Researcher: A tyrosine sits on a helix of the target, a putative nucleotidyltransferase from Thermus thermophilus, facing a nanobody binder.

The target sequence is MATSLDRDKEAVLRALRPYLEGTGTRLFLFGSFARGEGRQASDLDLALLSPVPLKDLMPLLREALEEAPVVRRVDLVDLAEAEPAFRERVLSEGVLWAEF

The starting nanobody is QVQLAESGGGLVQPGGSLRLSCSASGGIDSFNMMGWYRQAPGKQRELVASIIISGSGGTNYADSVKGRFTISRDNVEKRVYLEMNNLKPEDTAVYYCNAPRGPTSYWGQGTQVTVSS

Predicted structure:
């Protein structure tokens, strides 16, 4: 039986795939849910690492996620633009959800 | 509701060229990104190329078509094009124009490209 997090994952992937298919972008879950500390009210913290620049796409991806059937508030971070220490932490502690 | 329309498909010999065109009934400017996919018989539909309509005009290509295909847009004609050069039999497929908007995508009816001697 799928969990609510599993349903959110499916909705996120469906929303992002049309924009990210074929780019080689990886999607990570991080934050409280990645640490097993997530609660019903917790944000869904997501990060992208892409071999292509995402600057022009990030607003579109965020818009798609706002319209997706995900109950939780979703935060989306572009790891290429993040501080190096944060990027390293996400890559070491995050859960890979998909590779596009 | 926007409708996408492709044109420019056909039969061509190996090494030949074709130019596909896609238009949108409300114009392409209502989309921020457009692309081309293709599907050969018995295979999954795959991305060929995409272009960001807004912003920098950045493009992305499948490895199998890099250097041979070029996606572009024409702001006067309000169309997106796929220039296909040095065509190979492996490029034979139905080609679809695609434009995502939010979590959904709009698709054209498809145009057949056949590369055969």
């Amino acid at each position: 039986m799928a969990t609510s997090l599993d349903r959110d994952k499916e909705a996120v992937l469906r929303a992002l795939r049309p924009y990210l298919e074929g780019t080689g972008t990886r999607l990570f879950l991080f934050g409280s849910f990645a640490r097993g500390e997530g609660r019903q009210a917790s944000d869904l913290d997501l990060a992208l690492l892409s071999p292509v620049p995402l600057k022009d796409l990030m607003p579109l991806l965020r818009e798609a996620l706002e319209e997706a059937p995900v109950v939780r508030r979703v935060d989306l971070v572009d790891l290429a633009e993040a501080e190096p220490a944060f990027r390293e932490r996400v890559l070491s502690e995050g859960v890979l959800w998909a590779e596009f | 509701q926007v409708q996408l329309a492709e044109s420019g498909g056909g039969l061509v010999q190996p090494g030949g060229s074709l130019r596909l065109s896609c238009s949108a009934s409300g114009g392409i400017d209502s989309f921020n990104m457009m692309g081309w996919y293709r599907q050969a018989p018995g295979k999954q539909r795959e991305l060929v190329a995409s272009i960001i309509i807004s912003g920098s005009g950045g493009t992305n290509y499948a490895d199998s078509v890099k250097g041979r295909f070029t996606i572009s847009r024409d702001n006067v004609e309000k169309r997106v094009y796929l220039e296909m050069n040095n065509l190979k039999p492996e490029d034979t497929a139905v080609y679809y124009c695609n434009a995502p908007r939010g979590p959904t995508s709009y698709w054209g009816q498809g145009t057949q490209v056949t590369v055969s001697s």

How do they meet?

Modeller: The binder's CDR1 and CDR3 loops flank that tyrosine, the target's Tyr19, while CDR2 reaches Asp56 on another helix. Numbering runs sequentially along each chain, without an antibody scheme. All structures and binding outcomes here are computed, and none has been measured.

Researcher: Gain, loss or no change from Pro100Gly + Gly102Asn + Ser105Gln?

Modeller: A large predicted loss. In the template, our best design so far, CDR3's Pro100 rests on the target's Pro18 and Tyr19, Gly102's backbone hydrogen-bonds to Tyr19, and Ser105 grazes Pro18. The variant has no reliable pose, perhaps because glycine at 100 gives up both packing and stiffness.

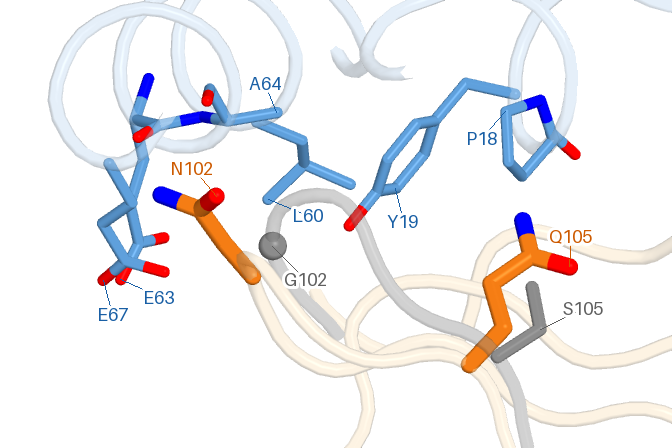
Gly102Asn + Ser105Gln overlaid on the template's pose near Pro18 and Tyr19, with old side chains gray, new ones orange and target residues blue. The close-ups each come from a single predicted structure, whose polar contacts are dashed; a bond that most other predictions lack is treated as absent in the text.

Researcher: Does the nanobody bind better with Asn32Ser + Met33Arg + Gly102Asn?

Modeller: No, it's predicted to be far worse. CDR1's Asn32 lies against the target's Leu60, and Met33 against Tyr19. No convincing complex forms, and arginine's charge may suit that nonpolar patch poorly.

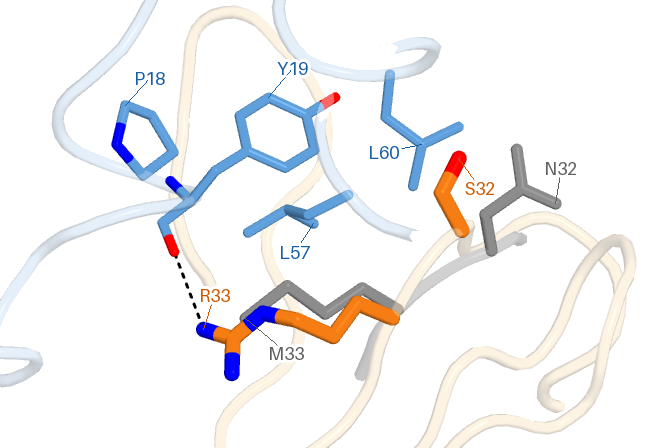
Asn32Ser + Met33Arg near the target's Tyr19 and Leu60.

Researcher: Does Asn32Ile + Ser105Thr improve binding?

Modeller: No, predicted binding falls sharply. Isoleucine looks a natural partner for the target's Leu60, yet the docking becomes uncertain. The old contacts don't explain why.

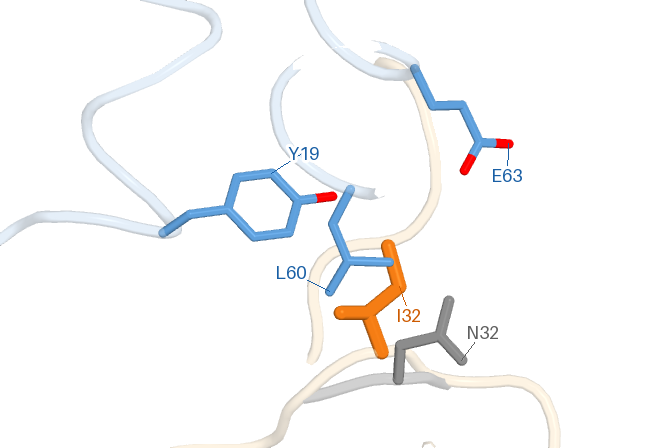
Asn32Ile overlaid on the template's pose, beside the target's Tyr19 and Leu60.

Researcher: Gain, loss or no change from Pro100Trp + Pro103Lys + Ser105Val?

Modeller: A heavy loss in the prediction. The binder's Pro103 sits against the target's Ala15 and Glu67. Lysine could in principle pair with that glutamate, but no dependable pose emerges. Tryptophan may crowd Tyr19, or losing both prolines may loosen CDR3.

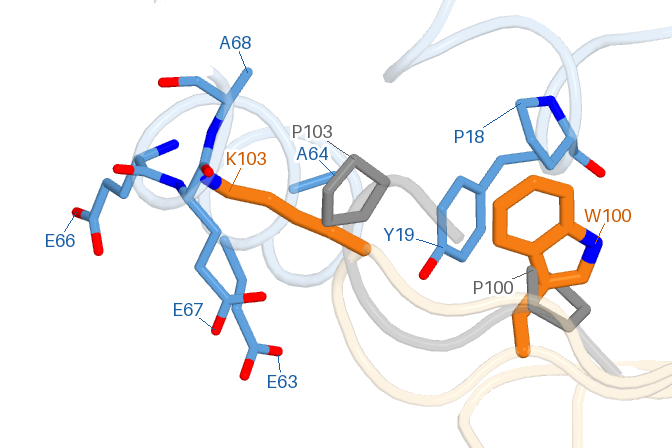
Pro100Trp + Pro103Lys overlaid on the template's pose, near the target's Tyr19 and Glu67.

Researcher: Is binding better with Ile52Leu + Ser56Gln?

Modeller: No, it's computed to be much worse. In CDR2, Ile52 leans on the target's Asp56, and Ser56 hydrogen-bonds to it through backbone and side chain. The variant can't be placed with confidence. Glutamine may be too long for that close pairing.

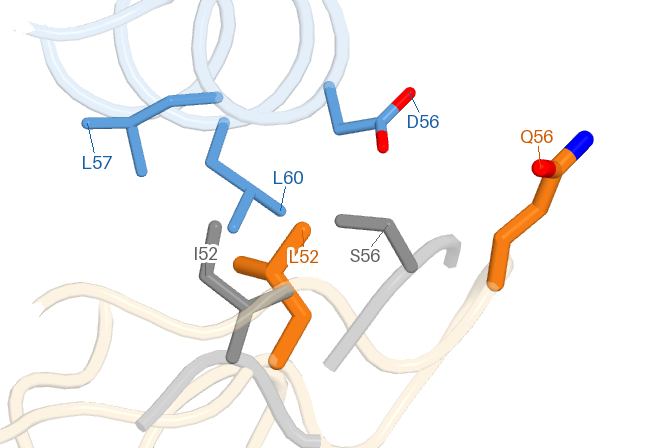
Ile52Leu + Ser56Gln near the target's Asp56 and Leu57.

Researcher: Does Asn32Leu + Ile52His improve binding?

Modeller: No, expected binding is far weaker, with no settled pose. The swaps reshape the contacts with the target's Leu60 and Asp56 at once, so either could be responsible.

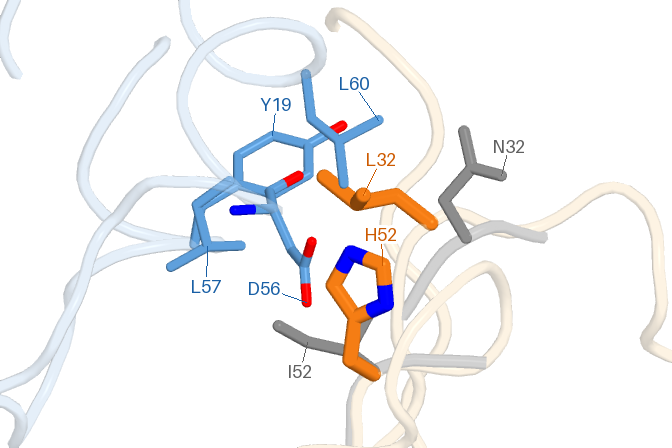
Asn32Leu + Ile52His overlaid on the template's pose, by the target's Asp56 and Leu60.

Researcher: Gain, loss or no change from Pro100Phe + Ser105Ala?

Modeller: A large computed loss, and the arrangement is unresolved. Ser105 only brushes the target's Pro18, so I suspect phenylalanine is too bulky where proline fits against Pro18 and Tyr19.

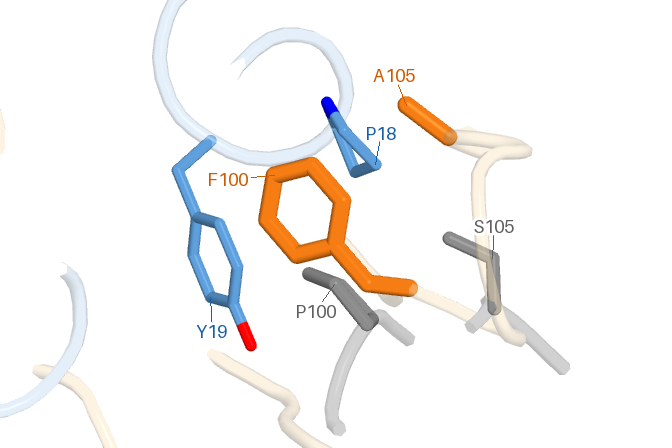
Pro100Phe + Ser105Ala beside the target's Pro18 and Tyr19.

Researcher: Does the nanobody bind better with Gly102Trp + Pro103Val?

Modeller: No, far worse by prediction, with no trustworthy complex. Glycine allows backbone angles that other residues resist, and its hydrogen bond to the target's Tyr19 may depend on that. Valine's own effect is hidden.

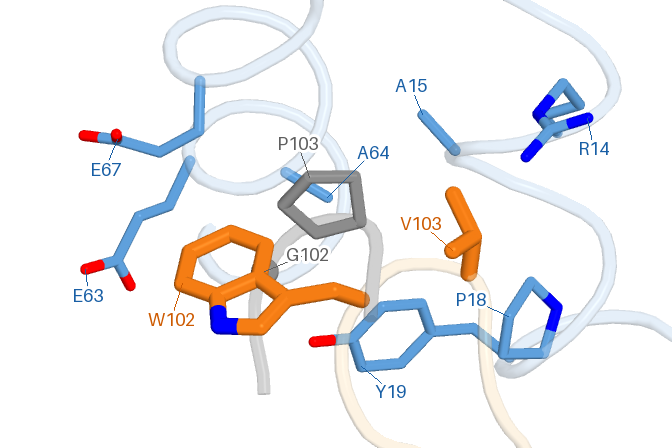
Gly102Trp + Pro103Val near the target's Ala15, Tyr19 and Glu67.

Researcher: Does Pro100Leu + Arg101Leu + Gly102Val improve binding?

Modeller: No, modelled binding drops steeply. The binder's Arg101 hardly reaches the target's Tyr19, but both its neighbours engage it. Replacing all three leaves no clear pose, possibly because the loop changes shape.

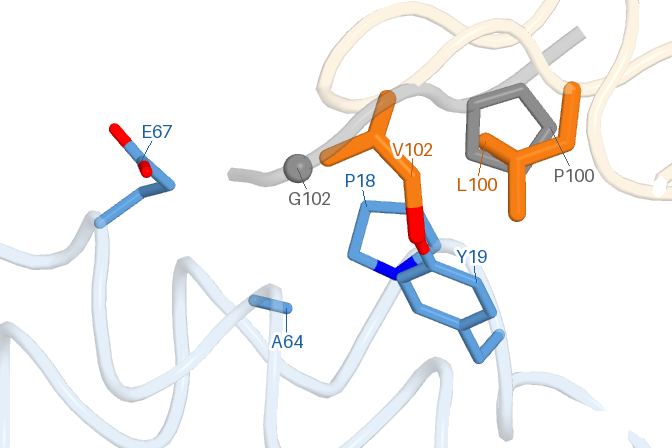
Pro100Leu + Gly102Val beside the target's Pro18 and Tyr19.

Researcher: Gain, loss or no change from Gly55Ser + Ser105Thr?

Modeller: A large predicted loss. CDR2's Gly55 only skims the target's Asp56, as Ser105 does Pro18, yet the placement becomes unreliable. Such faint contacts don't account for it, though the loop may need glycine's flexibility.

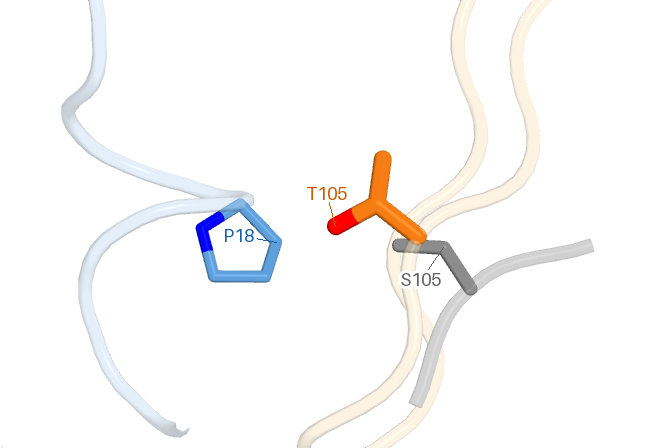
Ser105Thr next to the target's Pro18.

Researcher: Is binding better with Ser54Arg + Ser56Thr?

Modeller: Yes, it's predicted to be better, and this becomes the template. CDR2's Ser54 has no lasting contact, whereas arginine forms a salt bridge with the target's Glu63. Thr56 loses the backbone bond to Asp56 but keeps the other hydrogen bond and adds packing, plausibly through its extra methyl group. Elsewhere, the binder's Asn32 now hydrogen-bonds to Tyr19 and rests against it, and Pro103 reaches Ala68. Neither swap can take sole credit.

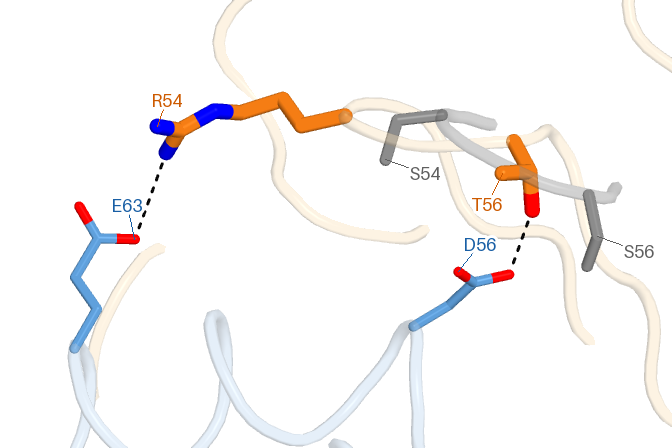
Ser54Arg + Ser56Thr with the target's Glu63 and Asp56.

Researcher: Does Ile52Arg + Pro100Phe improve on that?

Modeller: No, predicted binding is much weaker, and the pose is in doubt. In this template Ile52 touches the target's Leu57, a nonpolar partner that probably disfavors arginine. Phenylalanine may again crowd Pro18 and Tyr19.

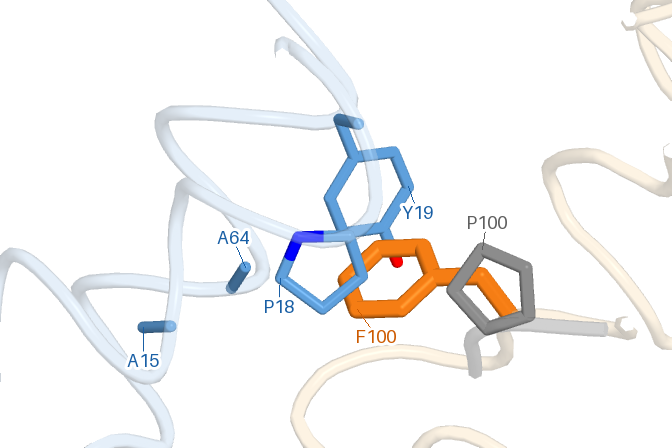
Pro100Phe overlaid on the template's pose, near the target's Pro18 and Tyr19.

Researcher: Gain, loss or no change from Met33Phe + Arg54Lys?

Modeller: A major modelled loss, without a credible pose. Lysine keeps the charge but may not reproduce arginine's reach to the target's Glu63. A rigid ring may also fit Tyr19 less well than flexible methionine.

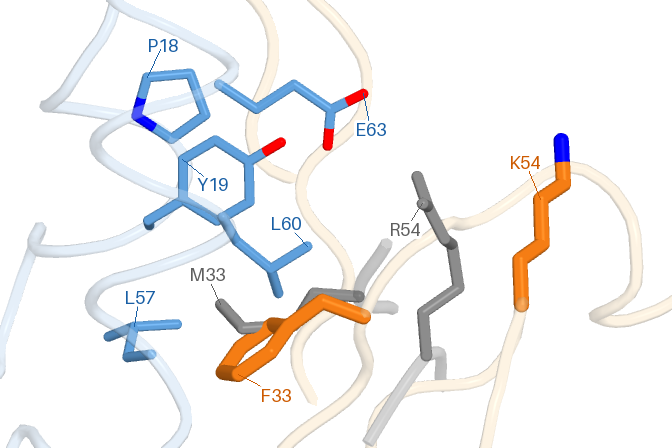
Met33Phe + Arg54Lys near the target's Tyr19 and Glu63.

Researcher: Does the nanobody bind better with Asn32Gln + Arg101Tyr?

Modeller: No, it's expected to be far worse, and the docking is uncertain. Glutamine carries Asn32's amide one carbon further out, which could spoil the hydrogen bond to the target's Tyr19. Arg101 makes little contact, but its swap could matter too.

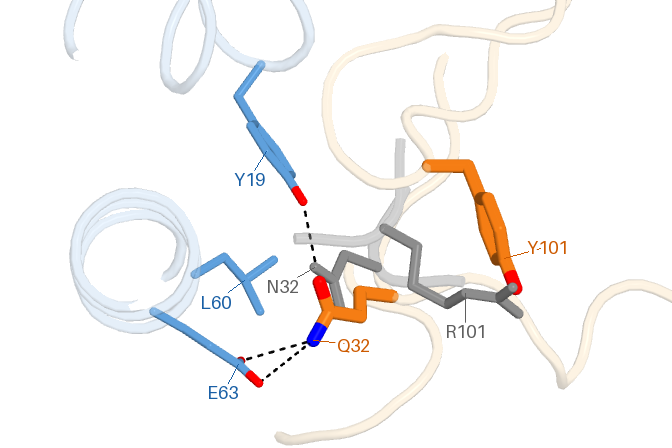
Asn32Gln + Arg101Tyr near the target's Tyr19 and Leu60.

Researcher: Does Asn32Met + Thr56Asn improve binding?

Modeller: No, computed binding falls a long way, with no firm pose. Methionine lacks the amide that can bond to the target's Tyr19, and asparagine lacks the hydroxyl and methyl that threonine offers Asp56.

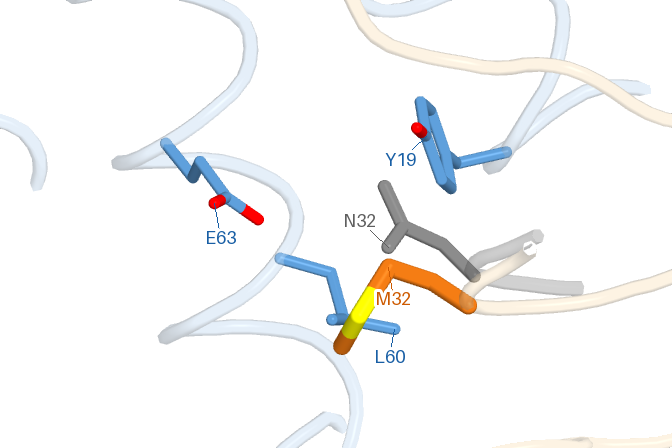
Asn32Met overlaid on the template's pose, by the target's Tyr19 and Leu60.

Researcher: Gain, loss or no change from Asn32Leu + Gly102Ser?

Modeller: A large predicted loss, leaving the complex ill-defined. Both original residues hydrogen-bond to the target's Tyr19. Leucine's side chain can't, and even serine may disturb the backbone at 102.

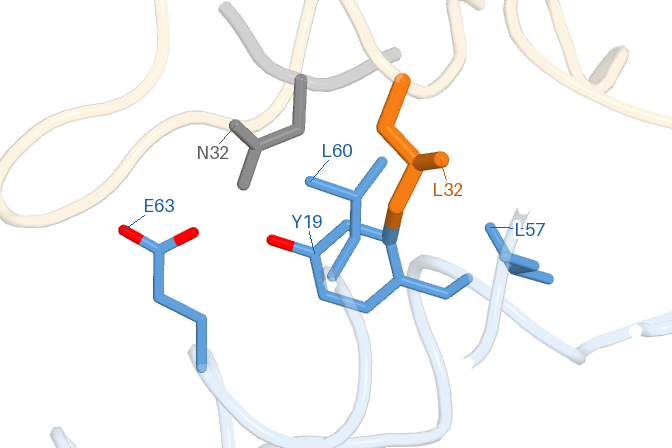
Asn32Leu beside the target's Tyr19 and Leu60.

Researcher: Is binding better with Gly58Thr + Pro100Ile + Ser105Ala?

Modeller: Yes, better in the prediction, so all three enter the template. CDR2's Gly58 has no stable contact, but threonine hydrogen-bonds to the target's Asp56 and nestles against it. Ile100 keeps proline's contacts with Pro18 and Tyr19, and Ala105, like the template's serine, rests on Pro18. The framework's Tyr37 and Leu47 stop packing against Glu21, and Pro103 leaves Ala68. The added grip on Asp56 may explain the gain, though it isn't tested alone.

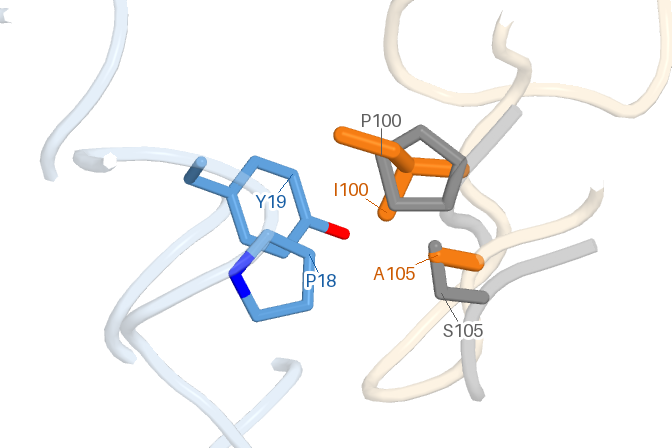
Pro100Ile + Ser105Ala beside the target's Pro18 and Tyr19.

Researcher: Does Ile100Val + Pro103Ile improve binding?

Modeller: Yes, predicted binding improves greatly, and both swaps are kept. Val100 still covers the target's Pro18 and Tyr19. Ile103 retains Ala15 and trades Glu67 for Ala64, while Ala105 comes off Pro18. Two small nonpolar alanines plausibly suit isoleucine, and valine may give the loop room to settle, but their contributions can't be separated.

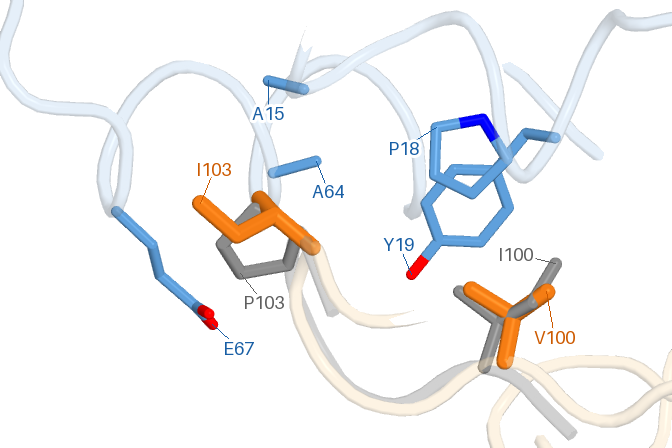
Ile100Val + Pro103Ile near the target's Ala15, Pro18, Tyr19 and Ala64.

Researcher: Which design is best overall?

Modeller: That last one, carrying Ser54Arg + Ser56Thr + Gly58Thr + Pro100Val + Pro103Ile + Ser105Ala. It has a confidently modelled interface and is predicted to bind far better than the start.

Its sequence is QVQLAESGGGLVQPGGSLRLSCSASGGIDSFNMMGWYRQAPGKQRELVASIIIRGTGTTNYADSVKGRFTISRDNVEKRVYLEMNNLKPEDTAVYYCNAVRGITAYWGQGTQVTVSS

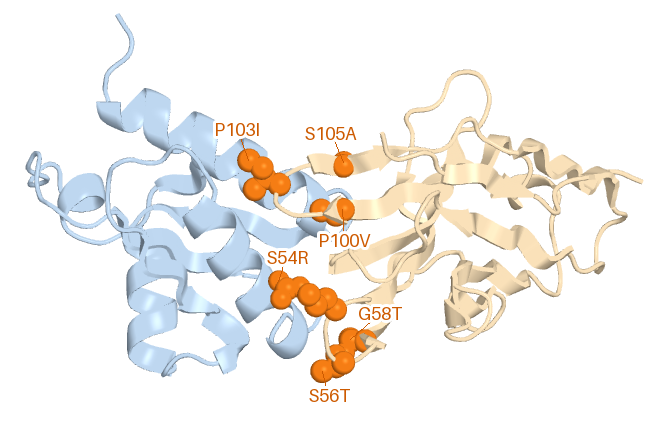
The final complex, with the target pale blue, the binder pale orange and side chains that differ from the start as orange spheres.

Researcher: So what does this target want from a binder?

Modeller: The predictions favor surrounding its Tyr19 with hydrogen bonds from the binder's Asn32 and Gly102 backbone, and packing from Met33 and a compact, beta-branched residue at 100, valine or isoleucine. Nonpolar Ile103 suits the target's Ala15 and Ala64.

In CDR2, they favor small hydroxyl side chains, Thr56 and Thr58, around the target's Asp56, with Ile52 against Asp56 and Leu57, and Arg54 paired with Glu63. The framework completes the rim, with Tyr37 bonding to Glu21's backbone, Leu47 on Gly22 and Asn60 on Val52.

They disfavor aromatics at binder position 100, amides at 56, and replacing Asn32, Met33, Ile52 or Gly102. Every design combines swaps, so those cautions are inferences about any one position.